A nanobody against a CopG family transcriptional regulator

The nanobody covers a mostly helical surface of its target, a bacterial CopG family transcriptional regulator, where aromatic rings and leucines lie among polar side chains. All three binding loops (CDR1, CDR2 and CDR3) and part of the framework meet this surface.

Target sequence: MDQQITLTLSEAALQRASNLAGVVSRPIEKILADALEYALPDIGSEVLPAVATLSNDEVVALAQARMNAKEDAQLSELLERQQAGALTNGDRATLNNLFQAYLRLWLRQSEALAEAVKRGLRESLSSVA

Starting nanobody: QVQLVESGGGSVQAGGSLRLSCAASGYTFSTALTAWFRQAPGKGDERVAVISSLMGYTNYADSVKGRFTISQDNAKNTVYLQMNSLKPEDTALYYCASGRMGNFDPGGFNWGQGTQVTVSS

Predicted structure:
């Protein structure tokens, strides 16, 4: 079911959307809606258990979890392109999706780190001897 | 050898301001997600702010939103936490933790020892 919201945009953003709308002969509202759908990742709404309920082993493992290898390699490549100023428009949606997946993992890892410190488990985390 | 070193802590009266720094050696913040945490007596650790400069992302805990600002200076390889309108409840050991995006960083997060902030009424 479609819903409507009202947004306030900068003059520059509005001008860019208006210019594109004129060039492609499409309503500015459609241009903006398509851009948002293209740019926004599909983030699942699953509920994960609180880190405080996990066993010590699960907390340590979560603090050290990584993205799967294929996604990590793809994220790494796209980040290098972004840092070098070489990211294409076609790559931008992919980078945003991978970043949101990494961010979700990272935020959960950071909760696990805090919980591990609270439980006195810092030495079970990876460290330099 | 990775080291994260916090500085800028100290004692301040309520309503005051402090700026914390997290400086890195052997580690680059430019492509990292970095967070400031705080540990107060009798409370669990709280993640107060997160930044990815490369992705233009920041996020704040509700308890500090509008008062604290996280920022990153890549030329100095330093992440900052500007703390304004400080309250006694902000008294804590503040530490930074950081993990590089991508490249399978073996060992998870890097973190510092922390810097104490004490806010008196």
């Amino acid at each position: 079911m479609d819903q409507q919201i009202t947004l306030t945009l900068s003059e520059a953003a509005l001008q860019r959307a208006s210019n594109l709308a004129g060039v492609v002969s499409r309503p500015i509202e459609k241009i903006l809606a398509d851009a948002l759908e293209y740019a926004l990742p599909d983030i699942g709404s699953e509920v994960l258990p609180a880190v405080a309920t996990l066993s010590n082993d699960e907390v340590v493992a979560l603090a050290q979890a990584r993205m799967n290898a294929k996604e990590d390699a793809q994220l790494s490549e796209l980040l290098e392109r972004q840092q070098a100023g070489a990211l294409t428009n076609g790559d931008r949606a992919t980078l945003n999706n991978l970043f949101q997946a990494y961010l979700r993992l990272w935020l959960r890892q950071s909760e696990a780190l805090a919980e591990a410190v609270k439980r006195g488990l810092r030495e079970s985390l990876s460290s330099v001897a | 050898q990775v080291q994260l070193v916090e500085s800028g802590g100290g004692s301040v009266q309520a309503g005051g301001s402090l700026r914390l720094s997290c400086a890195a050696s052997g580690y680059t913040f430019s492509t990292a997600l970095t967070a400031w945490f705080r540990q107060a007596p009798g409370k669990g650790d709280e993640r107060v702010a997160v930044i990815s400069s490369l992705m233009g992302y920041t996020n704040y805990a509700d308890s500090v939103k509008g008062r604290f600002t996280i920022s990153q200076d890549n030329a100095k390889n330093t992440v900052y936490l500007q703390m304004n309108s400080l309250k006694p409840e902000d008294t804590a050991l503040y530490y930074c933790a950081s993990g590089r995006m991508g490249n399978f960083d073996p060992g998870g997060f890097n973190w510092g020892q922390g810097t104490q902030v004490t806010v008196s009424s």

Every structure and change in binding described here is computed, not measured. Residues are numbered sequentially along each chain, without an antibody numbering scheme. Each variant makes one swap in the baseline, the best nanobody so far.

Variant 1. Would L54A, in CDR2, disrupt binding to the target? Result: No, predicted binding looks undisturbed. The binder's Leu54 rests against target Leu79, Gln82 and Gln83. Alanine gives up that packing but keeps the backbone hydrogen bond to Gln82, which suggests that the leucine side chain adds little. The baseline keeps Leu54.

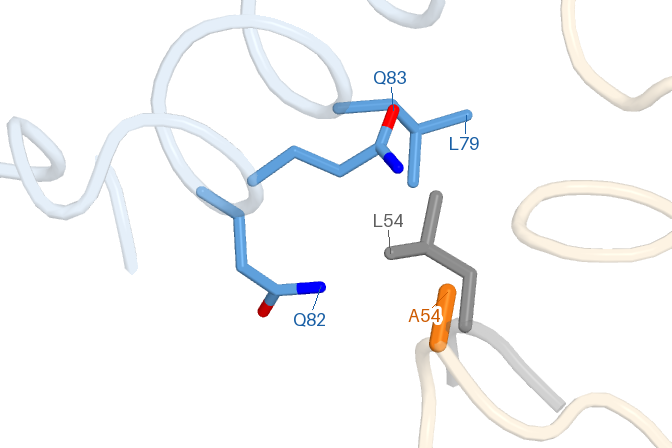
L54A beside target Leu79, Gln82 and Gln83, with the old side chain gray, the new one orange and the target's residues blue. These views use one predicted model apiece and draw its polar contacts as dashes; the description keeps to bonds found in a majority of the models.

Variant 2. How does G108Y, in CDR3, change affinity for the target? Result: It probably raises it. Glycine has no steady contact here, whereas tyrosine reaches target Val128, and the binder's Phe104 gains contact with target Ala73. The benefit may come from the added packing or from replacing a flexible glycine. G108Y joins the baseline.

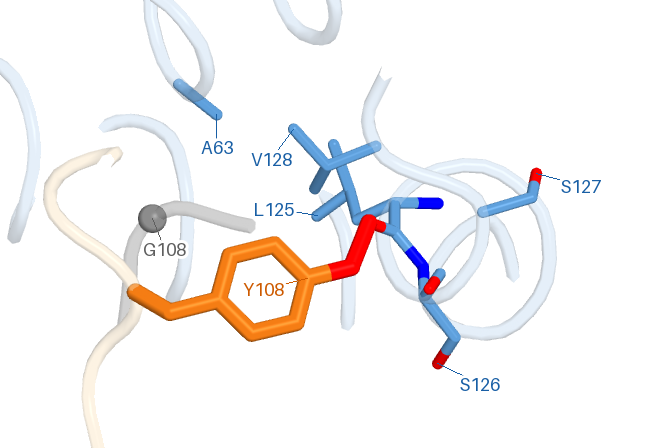
G108Y near target Ala63, Leu125, Ser126, Ser127 and Val128.

Variant 3. If the baseline acquires D105R, in CDR3, which way would binding move? Result: Downward, most likely. The binder's Asp105 has no lasting contact with the target, and arginine only grazes target Asp72. An opposite charge near that aspartate might seem attractive, but no salt bridge appears. The contacts do not explain the decline, and Asp105 stays.

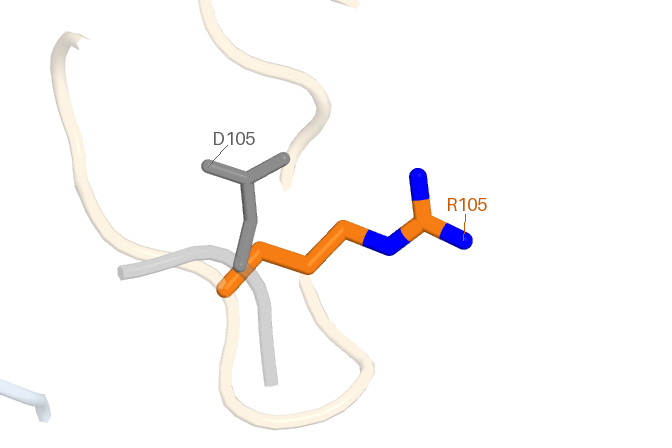
D105R, with no target residue near enough to be drawn.

Variant 4. Would Y108D, in CDR3, disrupt binding? Result: No, modelled binding is about the same. Aspartate loses the contact with target Val128. Elsewhere, binder Phe104 stops packing against target Asp72 and Ala73, while binder Asn103 gains a hydrogen bond to target Ser76. These shifts may cancel, or the earlier gain may owe more to removing glycine than to adding a ring. Tyr108 remains.

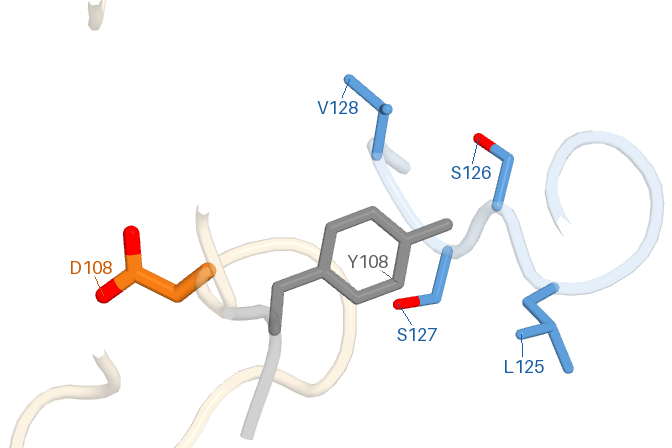
Y108D near target Leu125, Ser126, Ser127 and Val128.

Variant 5. How does Y57W, in CDR2, change affinity? Result: It is predicted to lower it sharply. Tryptophan lies against target Phe99 and Leu103 just as tyrosine does, and the only contact lost is between binder Phe104 and target Ala73. That hardly explains so large a drop, though the bigger ring may fit less well. Tyr57 stays.

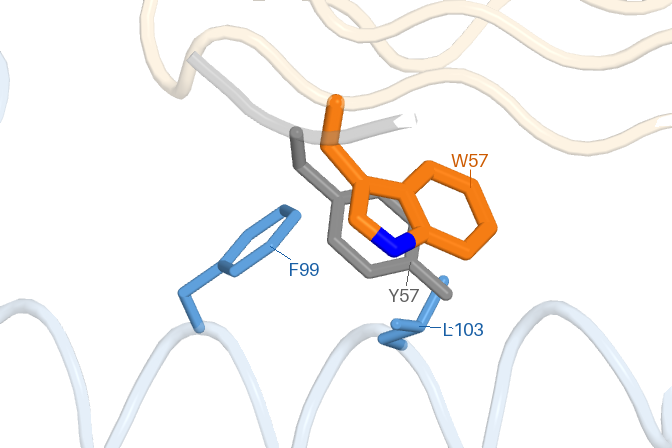
Y57W beside target Phe99 and Leu103.

Variant 6. Supposing the baseline gains F109Y, in CDR3, where would binding go? Result: Probably nowhere; it stays about level. The binder's Phe109 sits against target Trp106, Gln109, Ser110 and Leu113. Tyrosine retains only Trp106 and Leu113, so an aromatic ring on those hydrophobic partners may be enough. The baseline keeps Phe109.

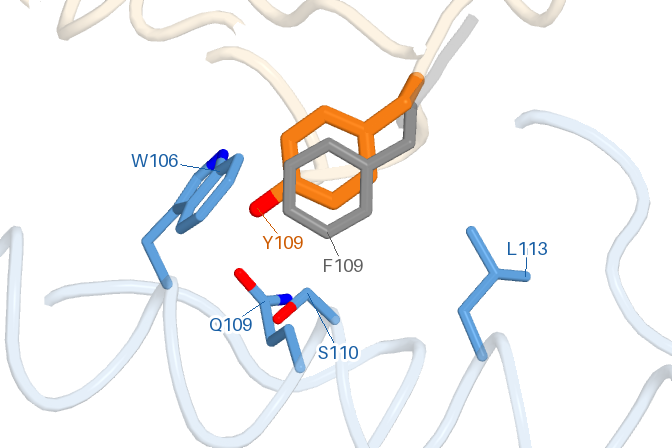
F109Y among target Trp106, Gln109, Ser110 and Leu113.

Variant 7. Would L33Y, in CDR1, disrupt binding? Result: Yes, severely, according to the prediction. In the baseline, the binder's Leu33 nestles among target Phe99, Tyr102, Leu103 and Trp106. With tyrosine, the nanobody cannot be placed reliably on the target. A long, rigid side chain with a polar tip plausibly overfills this hydrophobic cluster. Leu33 stays.

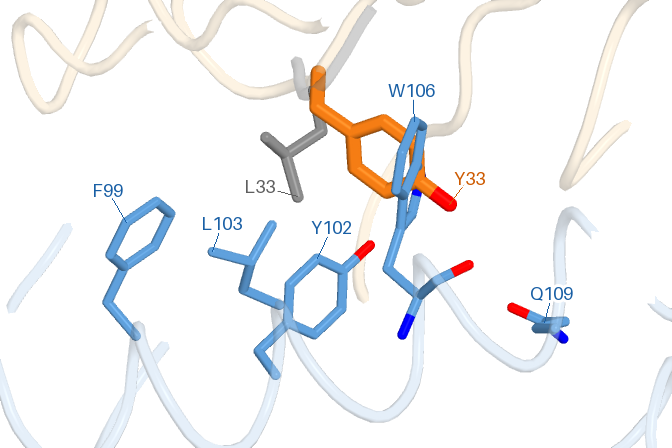
L33Y laid onto the earlier design's pose, with target Phe99, Tyr102, Leu103, Trp106 and Gln109.

Variant 8. How does L54M, in CDR2, change affinity? Result: It probably leaves it unchanged. Methionine preserves leucine's packing with target Leu79, Gln82 and Gln83 and the backbone hydrogen bond to Gln82, although binder Phe109 loses touch with target Gln109. A flexible hydrophobic chain of similar size seems an even trade, and Leu54 remains.

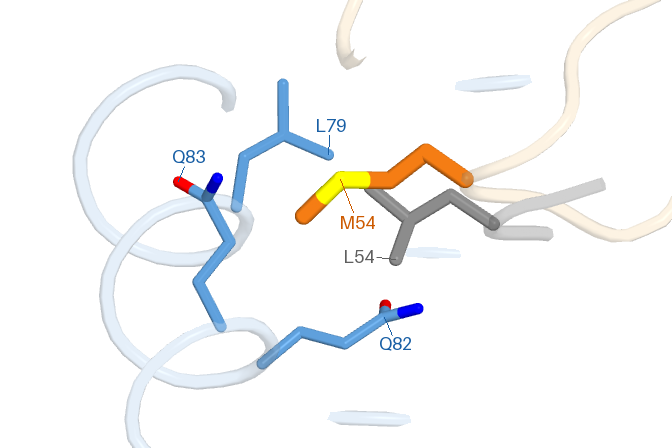
L54M beside target Leu79, Gln82 and Gln83.

Variant 9. If the baseline takes on Y57K, in CDR2, which way would binding move? Result: Steeply downward, most likely. The binder's Tyr57 covers target Phe99 and Leu103, while the lysine variant yields no trustworthy arrangement of the complex. A flexible, charged chain is presumably a poor substitute for a flat ring on that nonpolar patch. The swap is dropped.

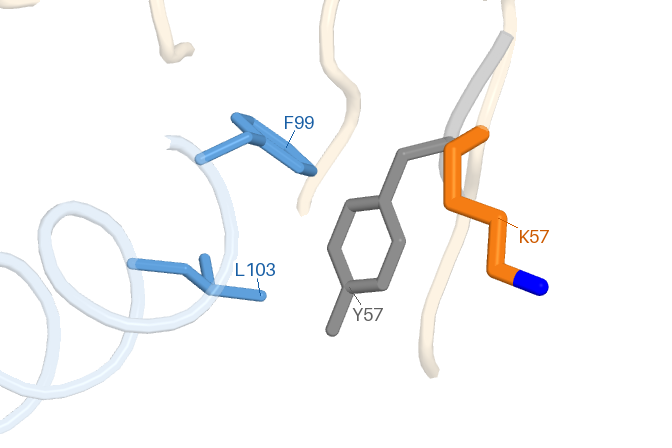
Y57K laid onto the earlier design's pose, with target Phe99 and Leu103.

Variant 10. Would Y57N, in CDR2, disrupt binding? Result: Yes, predicted binding is far weaker. The nanobody's placement is again uncertain. Asparagine is short and polar, and probably cannot cover target Phe99 and Leu103 as tyrosine does. Since tryptophan and lysine also fare badly, the site appears to depend on both shape and chemistry. Tyr57 stays.

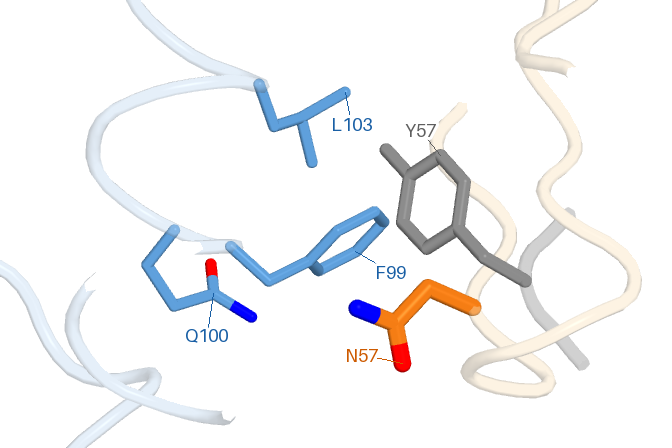
Y57N with target Phe99, Gln100 and Leu103.

Variant 11. How does L33F, in CDR1, change affinity? Result: It probably lowers it a great deal. Leucine's fit among target Phe99, Tyr102, Leu103 and Trp106 gives way to a complex too uncertain to interpret. Phenylalanine lacks tyrosine's hydroxyl yet also does poorly, pointing to ring bulk or shape as the likely problem. Leu33 is retained.

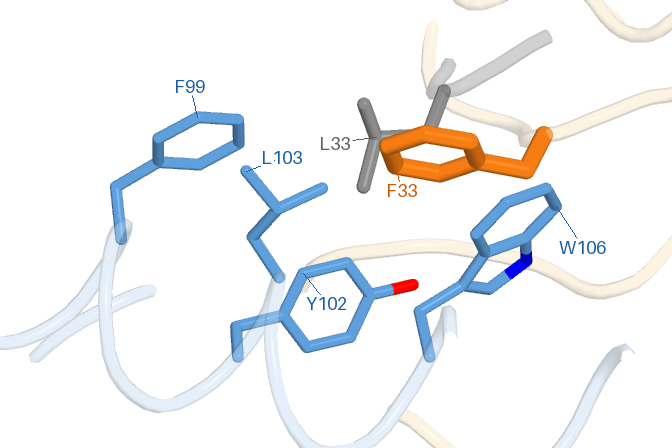
L33F with target Phe99, Tyr102, Leu103 and Trp106.

Variant 12. Were the baseline to acquire G102K, in CDR3, where would binding go? Result: Downward, in all likelihood. The binder's Gly102 brushes target Asp72, Leu75, Ser76 and Tyr102, whereas lysine skims only Asp72 and Ser76. Binder Leu54 also loses its backbone hydrogen bond to target Gln82, and binder Phe104 its packing with target Asp72 and Ala73. A long side chain may push the loops out of position. Gly102 stays.

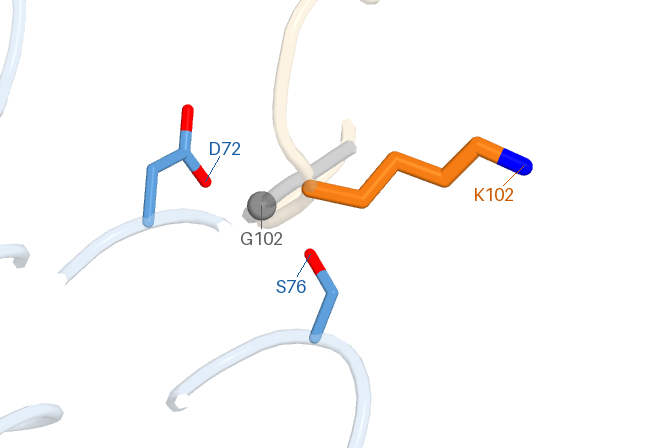
G102K beside target Asp72 and Ser76.

Variant 13. Would L54F, in CDR2, disrupt binding? Result: Yes, a large loss is predicted. Phenylalanine still meets target Leu79 and Gln82 but loses Gln83 and the backbone hydrogen bond to Gln82. Binder Phe104 also lets go of target Asp72 and Ala73. As alanine and methionine are tolerated, the likely trouble is a rigid ring crowding the site. Leu54 stays.

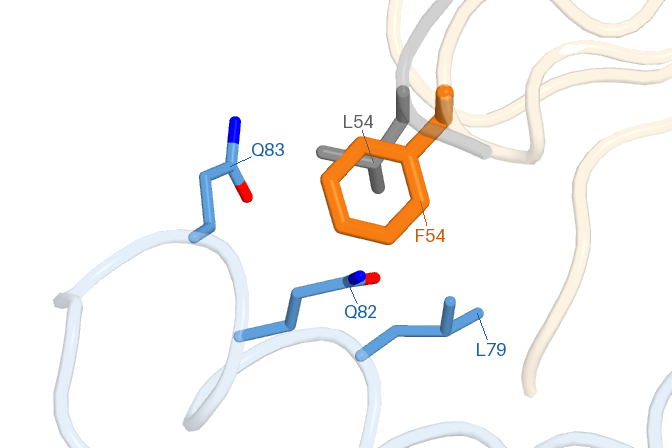
L54F beside target Leu79, Gln82 and Gln83.

Variant 14. How does G99K, in CDR3, change affinity? Result: It probably raises it. Glycine makes only glancing contact with target Tyr102 and Trp106. Lysine lies against Trp106 and hydrogen-bonds to target Gln109, a pairing that seems to suit its hydrocarbon stem and polar tip. The gain comes even though binder Phe104 loses its contacts with target Asp72 and Ala73. G99K joins the baseline.

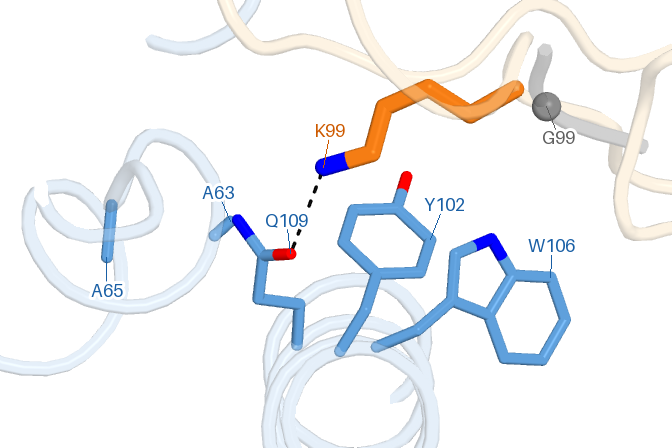
G99K with target Ala63, Ala65, Tyr102, Trp106 and Gln109.

Variant 15. If the baseline acquires M101P, in CDR3, which way would binding move? Result: Upward, most likely. Methionine touches target Leu79, Phe99 and Tyr102; proline exchanges Phe99 for Leu75 and Ser76. Binder Thr31 and Met55 now reach target Leu79, and binder Tyr95 meets target Val117, although binder Leu54, Arg100 and Asn103 lose backbone hydrogen bonds to the target. The compact ring may stiffen the loop and let the surfaces settle together. M101P is carried forward.

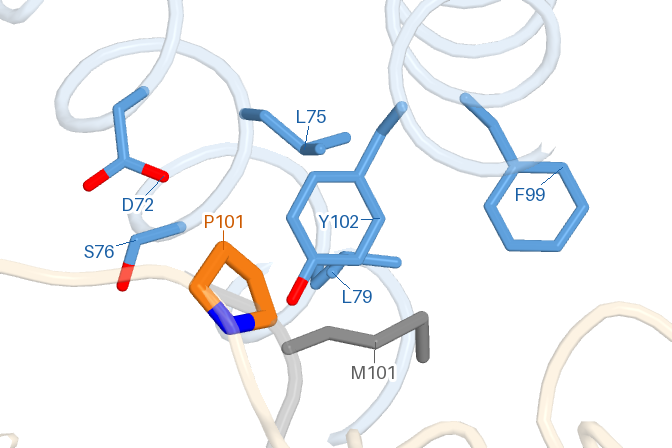
M101P among target Asp72, Leu75, Ser76, Leu79, Phe99 and Tyr102.

Variant 16. Would T34D, in CDR1, disrupt binding? Result: Yes, binding is expected to weaken. Threonine and aspartate both scarcely reach target Trp106. Farther away, binder Tyr95 parts from target Val117, and binder Gly112 loses its backbone hydrogen bond to target Arg122. The effect looks indirect, perhaps because a charge between binder Leu33 and Ala35 unsettles the local structure. Thr34 stays.

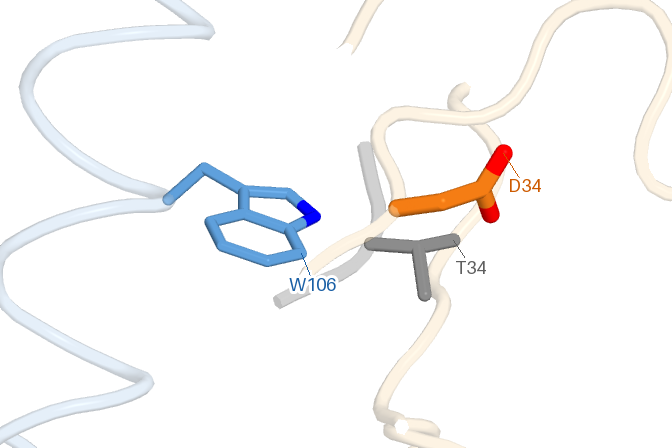
T34D near target Trp106.

The best design combines G108Y, G99K and M101P. It has a confidently modelled interface and is predicted to bind far better than the starting nanobody.

Final nanobody: QVQLVESGGGSVQAGGSLRLSCAASGYTFSTALTAWFRQAPGKGDERVAVISSLMGYTNYADSVKGRFTISQDNAKNTVYLQMNSLKPEDTALYYCASKRPGNFDPGYFNWGQGTQVTVSS

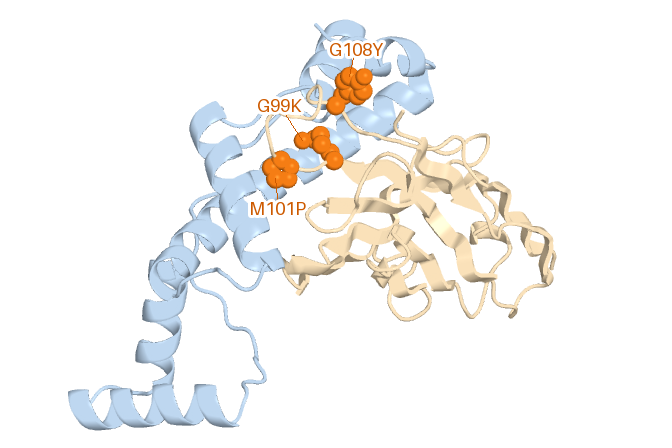
The whole final complex, with the target pale blue, the binder pale orange and the side chains from G99K, M101P and G108Y as orange spheres.

What does this target want from a binder? The predictions favor closely fitted hydrophobic cover for the helical face bearing target Phe99, Tyr102, Leu103, Trp106 and Leu113. On the binder, that means leucine at 33, tyrosine at 57 and an aromatic ring at 109, with framework Phe37 and Trp111 extending the modelled contact. In CDR3, they favor lysine at 99 to span target Trp106 and Gln109, proline at 101 against target Leu75 and Leu79, and tyrosine over glycine at 108, though aspartate does about as well there.

The predictions argue against aromatic rings at binder position 33, and against phenylalanine at 54, where alanine, leucine and methionine all serve. They also disfavor tryptophan, lysine or asparagine at 57, lysine in place of Gly102, arginine at 105 and aspartate at 34. Extra bulk or charge appears to pay only where there is room for it and the surrounding fit survives.